# Designing an antibody Fv against a bacterial toxin-antitoxin system protein

The target was a toxin-antitoxin system protein from candidate phyla bacteria, possibly a single domain of it.

Target sequence: MNKDFDNWNEDKKRLHDRVSIPFSNTREVWWCSLGINIGVEIDGKNENYERPVLILKVFNKEMLWVVPLTSKPKSNKFYFKILYGEGNESYVILSQSRILSAKRLIRKIDRLPEETFKKIIIKFKNQL

Starting Fv, with VH and VL each numbered sequentially: VH: DVQLQESGPSLVKPSQTLSLTCSVTGDSIRYYHRSWIRKFPGNRLEYMGFVTYEGDTHYNPSLKSRISITRDTSKNQYYLDLNSVTTEDTATYYCANGLAFYWGQGTLVTVSA VL: DIVLTQSPATLSVTPGNSVSLSCRASQSVDDELHWYQQKSHESPRLLIKYISERHSGIPSRFSGSGSGTDFTLSINSVETEDFGMYFCQQHDSSTNTFGGGTKLEIK

Folding the sequences together gives this model.
Amino acid sequence: MNKDFDNWNEDKKRLHDRVSIPFSNTREVWWCSLGINIGVEIDGKNENYERPVLILKVFNKEMLWVVPLTSKPKSNKFYFKILYGEGNESYVILSQSRILSAKRLIRKIDRLPEETFKKIIIKFKNQL
Amino acid sequence: DVQLQESGPSLVKPSQTLSLTCSVTGDSIRYYHRSWIRKFPGNRLEYMGFVTYEGDTHYNPSLKSRISITRDTSKNQYYLDLNSVTTEDTATYYCANGLAFYWGQGTLVTVSA
Amino acid sequence: DIVLTQSPATLSVTPGNSVSLSCRASQSVDDELHWYQQKSHESPRLLIKYISERHSGIPSRFSGSGSGTDFTLSINSVETEDFGMYFCQQHDSSTNTFGGGTKLEIK
Repeated sequence: MNKDFDNWNEDKKRLHDRVSIPFSNTREVWWCSLGINIGVEIDGKNENYERPVLILKVFNKEMLWVVPLTSKPKSNKFYFKILYGEGNESYVILSQSRILSAKRLIRKIDRLPEETFKKIIIKFKNQL
Repeated sequence: DVQLQESGPSLVKPSQTLSLTCSVTGDSIRYYHRSWIRKFPGNRLEYMGFVTYEGDTHYNPSLKSRISITRDTSKNQYYLDLNSVTTEDTATYYCANGLAFYWGQGTLVTVSA
Repeated sequence: DIVLTQSPATLSVTPGNSVSLSCRASQSVDDELHWYQQKSHESPRLLIKYISERHSGIPSRFSGSGSGTDFTLSINSVETEDFGMYFCQQHDSSTNTFGGGTKLEIK
């Protein structure tokens, strides 16, 4: 698989130097510069190396625990179907959680209802 | 405010390709699924298909040999092409978001010789 | 394909009375059943999503219920602006279909 590591590396330098960091909260869905990663680790797409993520926890102002989303249907224990925004049917990828800097955040789309989020957290914990 | 507006010809001849544009204002199309739906005379609705925010397409099986949905995120537009139309394709065509939670105003397309 | 059958095709009601509109699926659907209203010369608008969740700005006189294959849209104390067409929609994992509609008209 041919991946664009070098251009992503240039974007990483730009993101690292970013000064203005958006404020974020748990249960929010954000487009995020996820980057180019290794092997089966999910990547971001387009010129910003972007993908939507769900914020599971904010540890401090800049340190976020996230799970990525995909629009490709999956039906197994590692995925949880959600609807967010204006009808984006998507799947939370429970098996690929990451700690990310808030410097990667691009745009907030929605905040999930608390009841939906509780179900996701239960399924996430059950991965252990 | 997000607005969706359909545009294209109101009259298309049989065997030609029906081509429509949805212009979106107030938000970027690249973050959301985008769909096309049509309403036939007699009030029957048909979900034609959608393009995901990742660019993948999903089409109604009854149309899959004839339909193409594409998008241009730089123009904030997405498109419907329906090939080889017949008079049975006469309908009001709507662009919509996601699972059709928000609809455009609709445009009547008549297929007639 | 999942077929959604709406009944009655036409429902005549005096404003102030309450009505129930039926949507029956040819096979069980999960919670992905939605209701739309379309008035003359307007685009459809979402009323109820996921069987029973009112969309933002929809009056409380509209409510949805049901499960499995049988679903109902209820309108308590119908107002004159409520007349028009009502459609149900289902989205299973691979399909998206609409019912044939119920026309709500003044008696």

All structures here were computed, so every effect on binding is a prediction rather than a measurement.

1. With VH H33N and VL E32Y, the binder was predicted to grip the target more loosely than the incumbent, which was the starting design. VH Asn33 stayed in touch with the target's Asn88 but lacked the histidine's hydrogen bond to the Glu89 backbone. VL Tyr32 gave up a salt bridge with the target's Lys81 and leaned on Leu83 instead. The whole pose shifted, and neither substitution could be blamed alone.

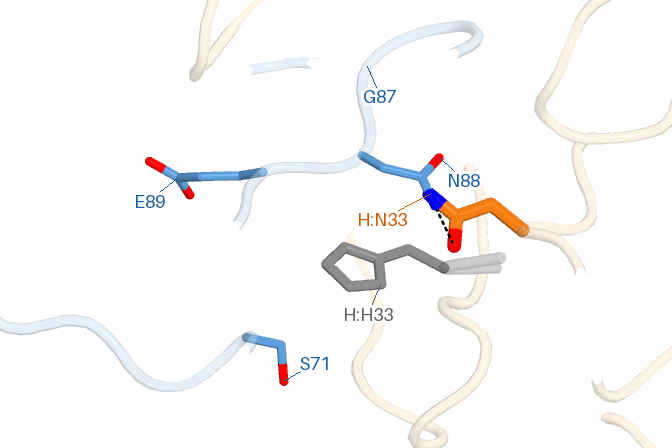
VH H33N near the target's Asn88 and Glu89, with the old side chain in gray, the new one in orange and target residues in blue. Dashes in these pictures mark polar contacts in a single prediction; the text goes by what most predictions agree on, which may be fewer bonds.

2. The modelled outcome of VH Y32W plus VH Y53I was a large loss of engagement. VH Tyr32 had rested against the target's Asn88 and Ile109, while VH Tyr53 had touched Trp31, Pro52, Ser71 and Asn88 and hydrogen-bonded to Ser90. Isoleucine offers neither a broad ring nor a hydroxyl, which may have mattered, but the variant could not be placed reliably on the target.

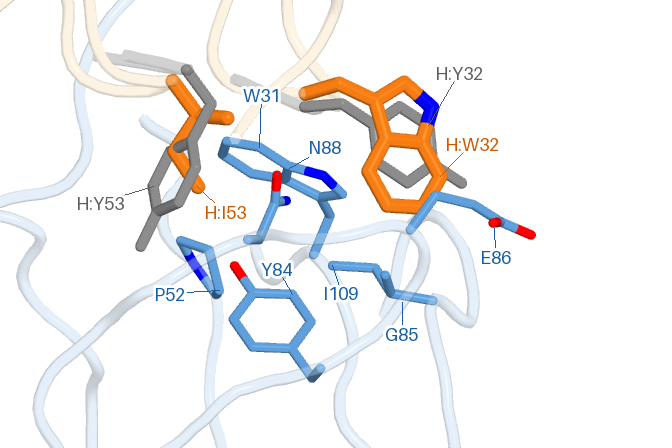
VH Y53I and Y32W, with target residues including Trp31, Pro52, Asn88 and Ile109.

3. The interaction made by the VH Y53M, VL E32K variant lost much of its predicted strength. No trustworthy pose emerged, so any explanation is an inference. Methionine removed the ring and hydroxyl of VH Tyr53, and VL Lys32 put a positive charge where glutamate had paired with the target's Lys81.

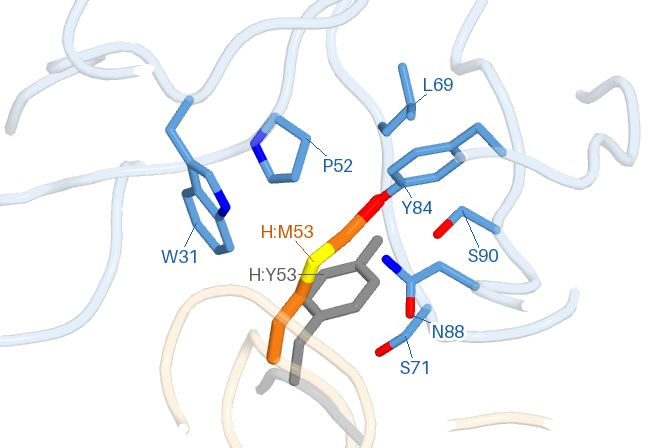
VH Y53M, with target residues including Trp31, Pro52, Ser71 and Ser90.

4. Once VH E54R was made, the binder was expected to hold the target far more loosely than the incumbent did. VH Glu54 had formed salt bridges with the target's Lys45 and Arg51 and hydrogen bonds with the side chain and backbone of Ser71. The variant's position was left uncertain, but a long, positive arginine would plausibly be repelled by that basic pair.

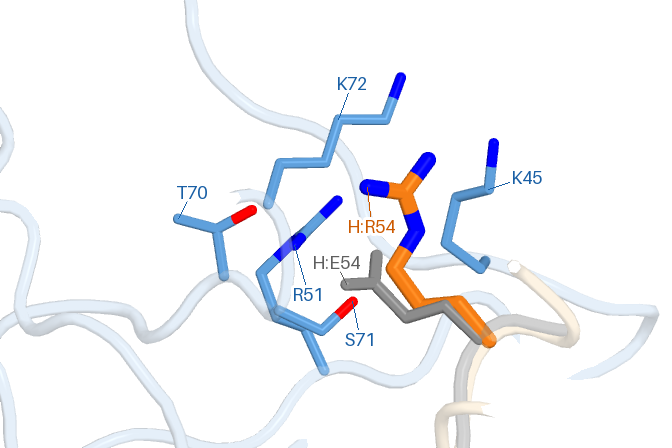
VH E54R beside the target's Lys45, Arg51 and Ser71.

5. Combining VH H33N with VL E32W improved predicted engagement, and this variant became the incumbent. VL Trp32 traded the salt bridge for contact along the target's Lys81, Ile82 and Leu83, and removed a negative charge from beside Glu89. VH Asn33 preserved the histidine's hydrogen bonds and added a side-chain bond to the target's Asn88. Nearby, VL Asp31 paired with the target's Lys119, and the VL His91 backbone bonded to Lys81. This variant differed from the first only at VL position 32, so tryptophan suited that site better than tyrosine, probably because its larger ring covered more surface.

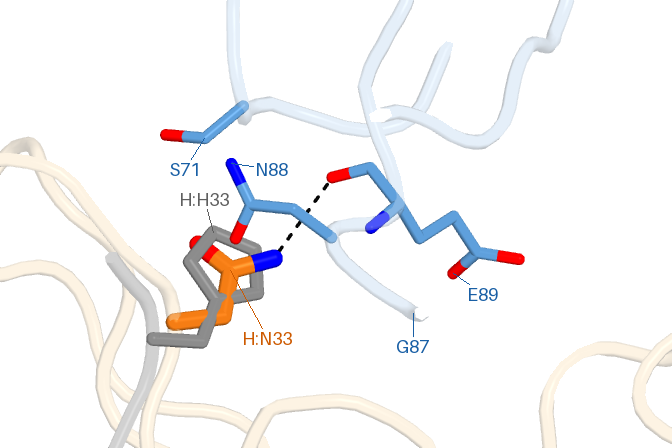
VH H33N with the target's Ser71, Gly87, Asn88 and Glu89.

6. The VH F101Y variant lost computed binding strength against the incumbent. VH Phe101 had lain across the target's Leu83, Glu86 and Gly87, whereas tyrosine reached only Glu86. New hydrogen bonds from VH Asn97 to Glu86 and from VL Tyr50 to the Leu83 backbone did not compensate. The added hydroxyl seemed to draw the ring away from a useful nonpolar contact.

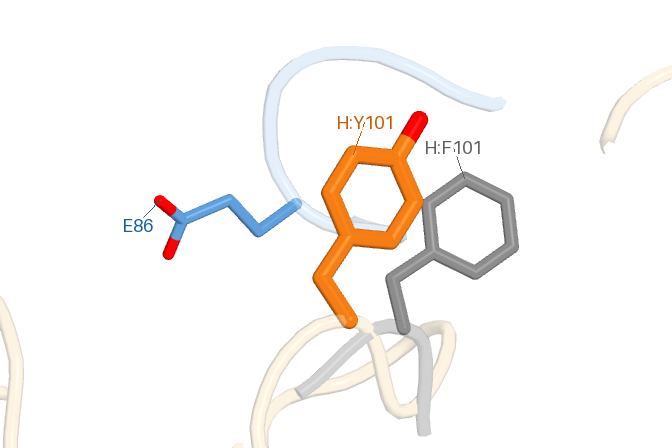
VH F101Y by the target's Glu86, with the old binder laid onto the new pose.

7. With VH Y32P, the predicted grip was much looser than the incumbent's. Proline still met the target's Asn88 and picked up Trp31, but no longer reached Ile109. VH Tyr53 also lost its hydrogen bond to the target's Ser90 and its contact with Ser71. Proline restricts the backbone, so it may have reshaped CDR-H1 and unsettled the neighbouring loop.

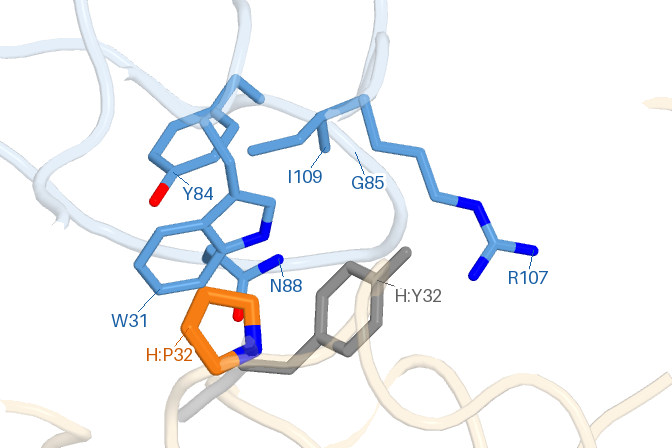
VH Y32P, with target residues including Trp31, Asn88 and Ile109.

8. For VH Y32I together with VL W32Y, the modelled result was a steep drop in engagement. The pair removed the VH ring lying against the target's Asn88 and Ile109 and shrank the VL ring covering Lys81 to Leu83. Either could have cost contact area, but without a dependable pose their effects could not be traced.

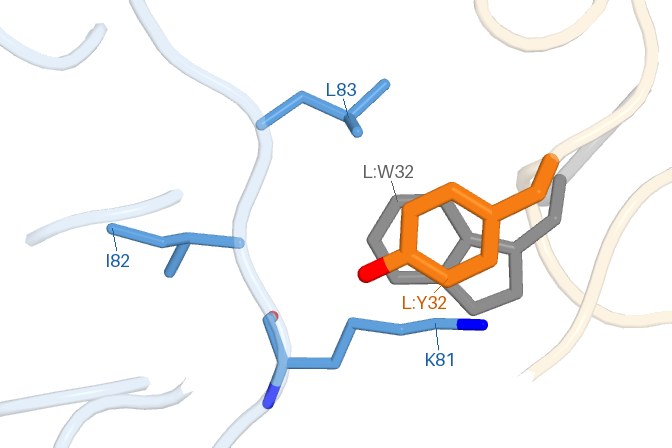
VL W32Y by the target's Lys81, Ile82 and Leu83, with the variant laid onto the earlier design's pose.

9. The interaction made by the VL Y50L variant gained predicted strength, making it the new incumbent. Both tyrosine and leucine at this CDR-L2 position sat against the target's Leu83, and the only other difference was that VH Asn33 lost some contact with Asn88. A compact aliphatic side chain may have fitted Leu83 more comfortably, though the contacts did not explain the gain.

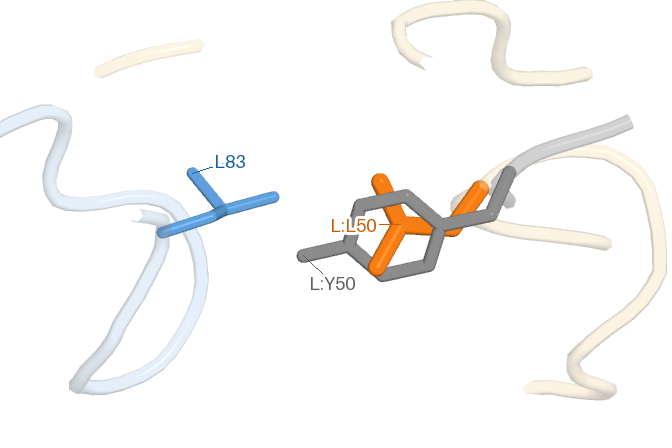
VL Y50L next to the target's Leu83.

10. Once VH Y32N and VH L99F were made, the binder was expected to hold on more weakly than the incumbent. VH Phe99 reproduced leucine's contacts with the target's Leu83 and Gly87. VH Asn32 hydrogen-bonded to the target's Asn88 but let go of Ile109, and salt bridges disappeared between VH Asp27 and Arg107 and between VH Arg30 and Glu50. That pattern suggested a loosened CDR-H1, although the two substitutions were not tested separately.

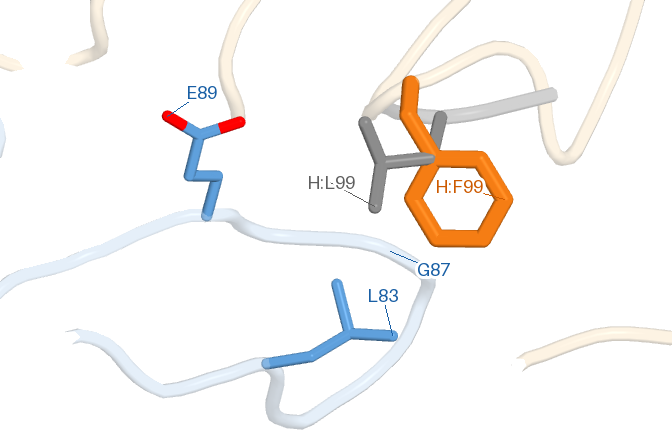
VH L99F with the target's Leu83, Gly87 and Glu89.

11. The computed outcome of VH Y102T with VL N96Y was an improvement, and both were carried into the new incumbent. VL Asn96 had made no lasting contact, whereas the longer tyrosine lay against the target's Glu89 and hydrogen-bonded to it. VH Thr102 only grazed the target's Glu86, where tyrosine had rested. The new Glu89 contact was a plausible source of the gain, but no variant isolated it.

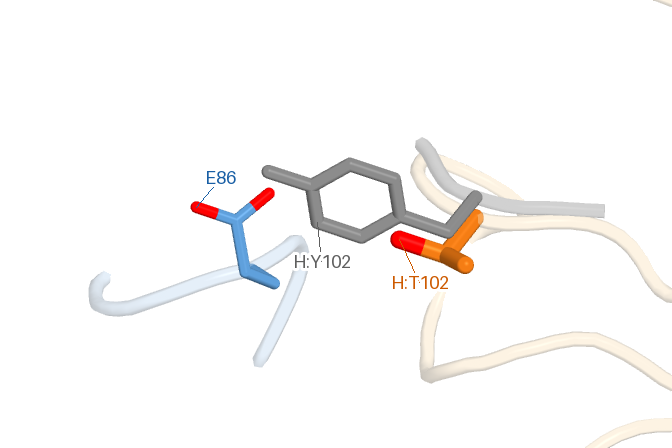
VH Y102T near the target's Glu86.

12. The VH E54Y, VL Y96A variant fell far below the incumbent in predicted strength. VH Tyr54 lay against the target's Lys45 and Arg51 and bonded to the Glu50 backbone, but the salt bridges and the hydrogen bonds to Thr70 and Ser71 were gone. VL Ala96 fell short of the target's Glu89. Polar anchors had been lost on both chains, and either loss could have contributed.

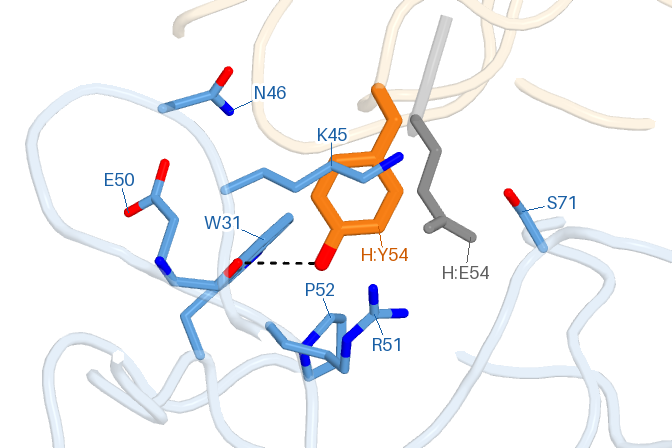
VH E54Y, with target residues including Lys45, Glu50, Arg51 and Ser71.

13. With VH H58N and VL H91Y, the modelled hold on the target was far weaker than the incumbent's. VH Asn58 lost the histidine's contact with the target's Pro73. VL Tyr91 kept the backbone bond to the target's Lys81 and still touched Glu89, but gave up the hydrogen bond to Glu89 and the contact with Leu83. Histidine's size and bonding geometry may have mattered at either site.

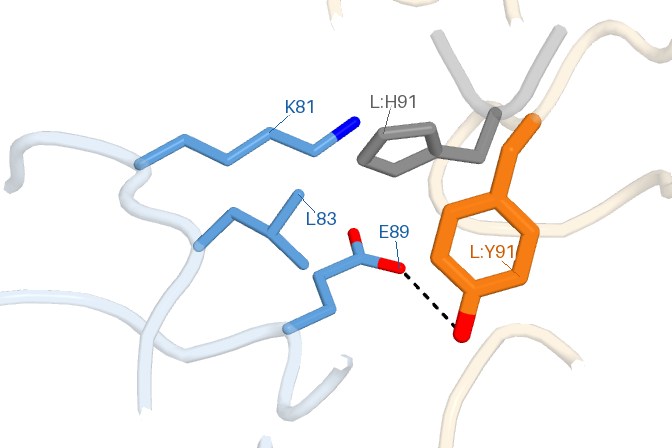
VL H91Y with the target's Lys81, Leu83 and Glu89.

14. Pairing VH E54R with VL Y96F brought a large predicted loss of engagement. The binding mode was again unresolved. Arginine replaced the acid facing the target's Lys45 and Arg51, and phenylalanine lacked the hydroxyl that had bonded to Glu89. Since E54R alone had been very damaging earlier, this said little about that hydroxyl's worth.

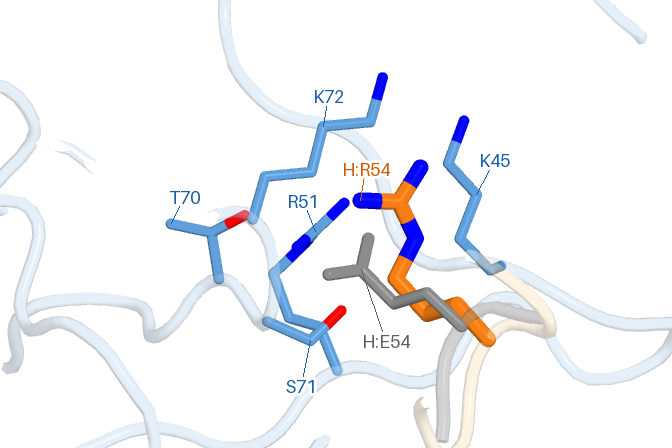
VH E54R with the target's Lys45, Arg51, Thr70 and Ser71.

The best design overall was variant 11, carrying VH H33N and Y102T and VL E32W, Y50L and N96Y. Its interface was modelled with confidence, and it was predicted to bind far better than the starting Fv.

Final sequences: VH: DVQLQESGPSLVKPSQTLSLTCSVTGDSIRYYNRSWIRKFPGNRLEYMGFVTYEGDTHYNPSLKSRISITRDTSKNQYYLDLNSVTTEDTATYYCANGLAFTWGQGTLVTVSA VL: DIVLTQSPATLSVTPGNSVSLSCRASQSVDDWLHWYQQKSHESPRLLIKLISERHSGIPSRFSGSGSGTDFTLSINSVETEDFGMYFCQQHDSSTYTFGGGTKLEIK

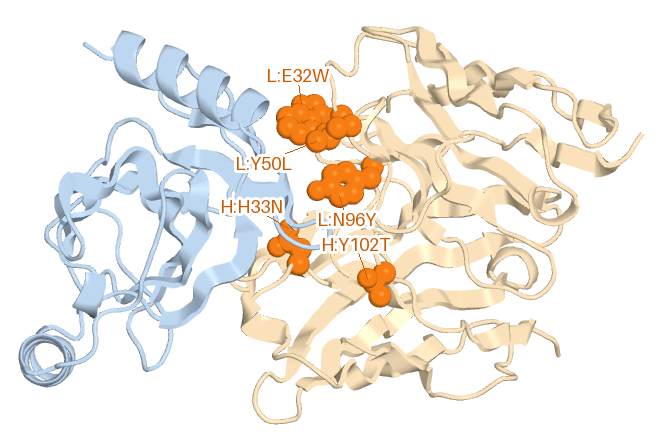
The final complex, with the target in pale blue, the binder in pale orange and side chains that differ from the start as orange spheres.

The predictions favored an acid at VH position 54, facing the target's Lys45 and Arg51, and a tyrosine at VH 53 spanning Trp31, Pro52, Ser71 and Ser90. Beside the target's Asn88, they favored keeping VH Tyr32, since every variant that replaced it fared worse, though only proline was tried alone. Salt bridges from VH Asp27, Arg30 and Asp56 to the target's Arg107, Glu47 and Glu50, and Lys72, respectively, persisted in the best design but were never tested directly.

Along the target's Lys81 to Leu83, the models preferred largely nonpolar cover from VL Trp32, VL Leu50 and VH Phe101, with VH Leu99 alongside. At the target's Asn88 and Glu89, the best design offered hydrogen-bond partners in VH Asn33, VL His91 and VL Tyr96. The clearest things to avoid, by these predictions, were a positive charge at VH 54, proline at VH 32 and an added hydroxyl at VH 101.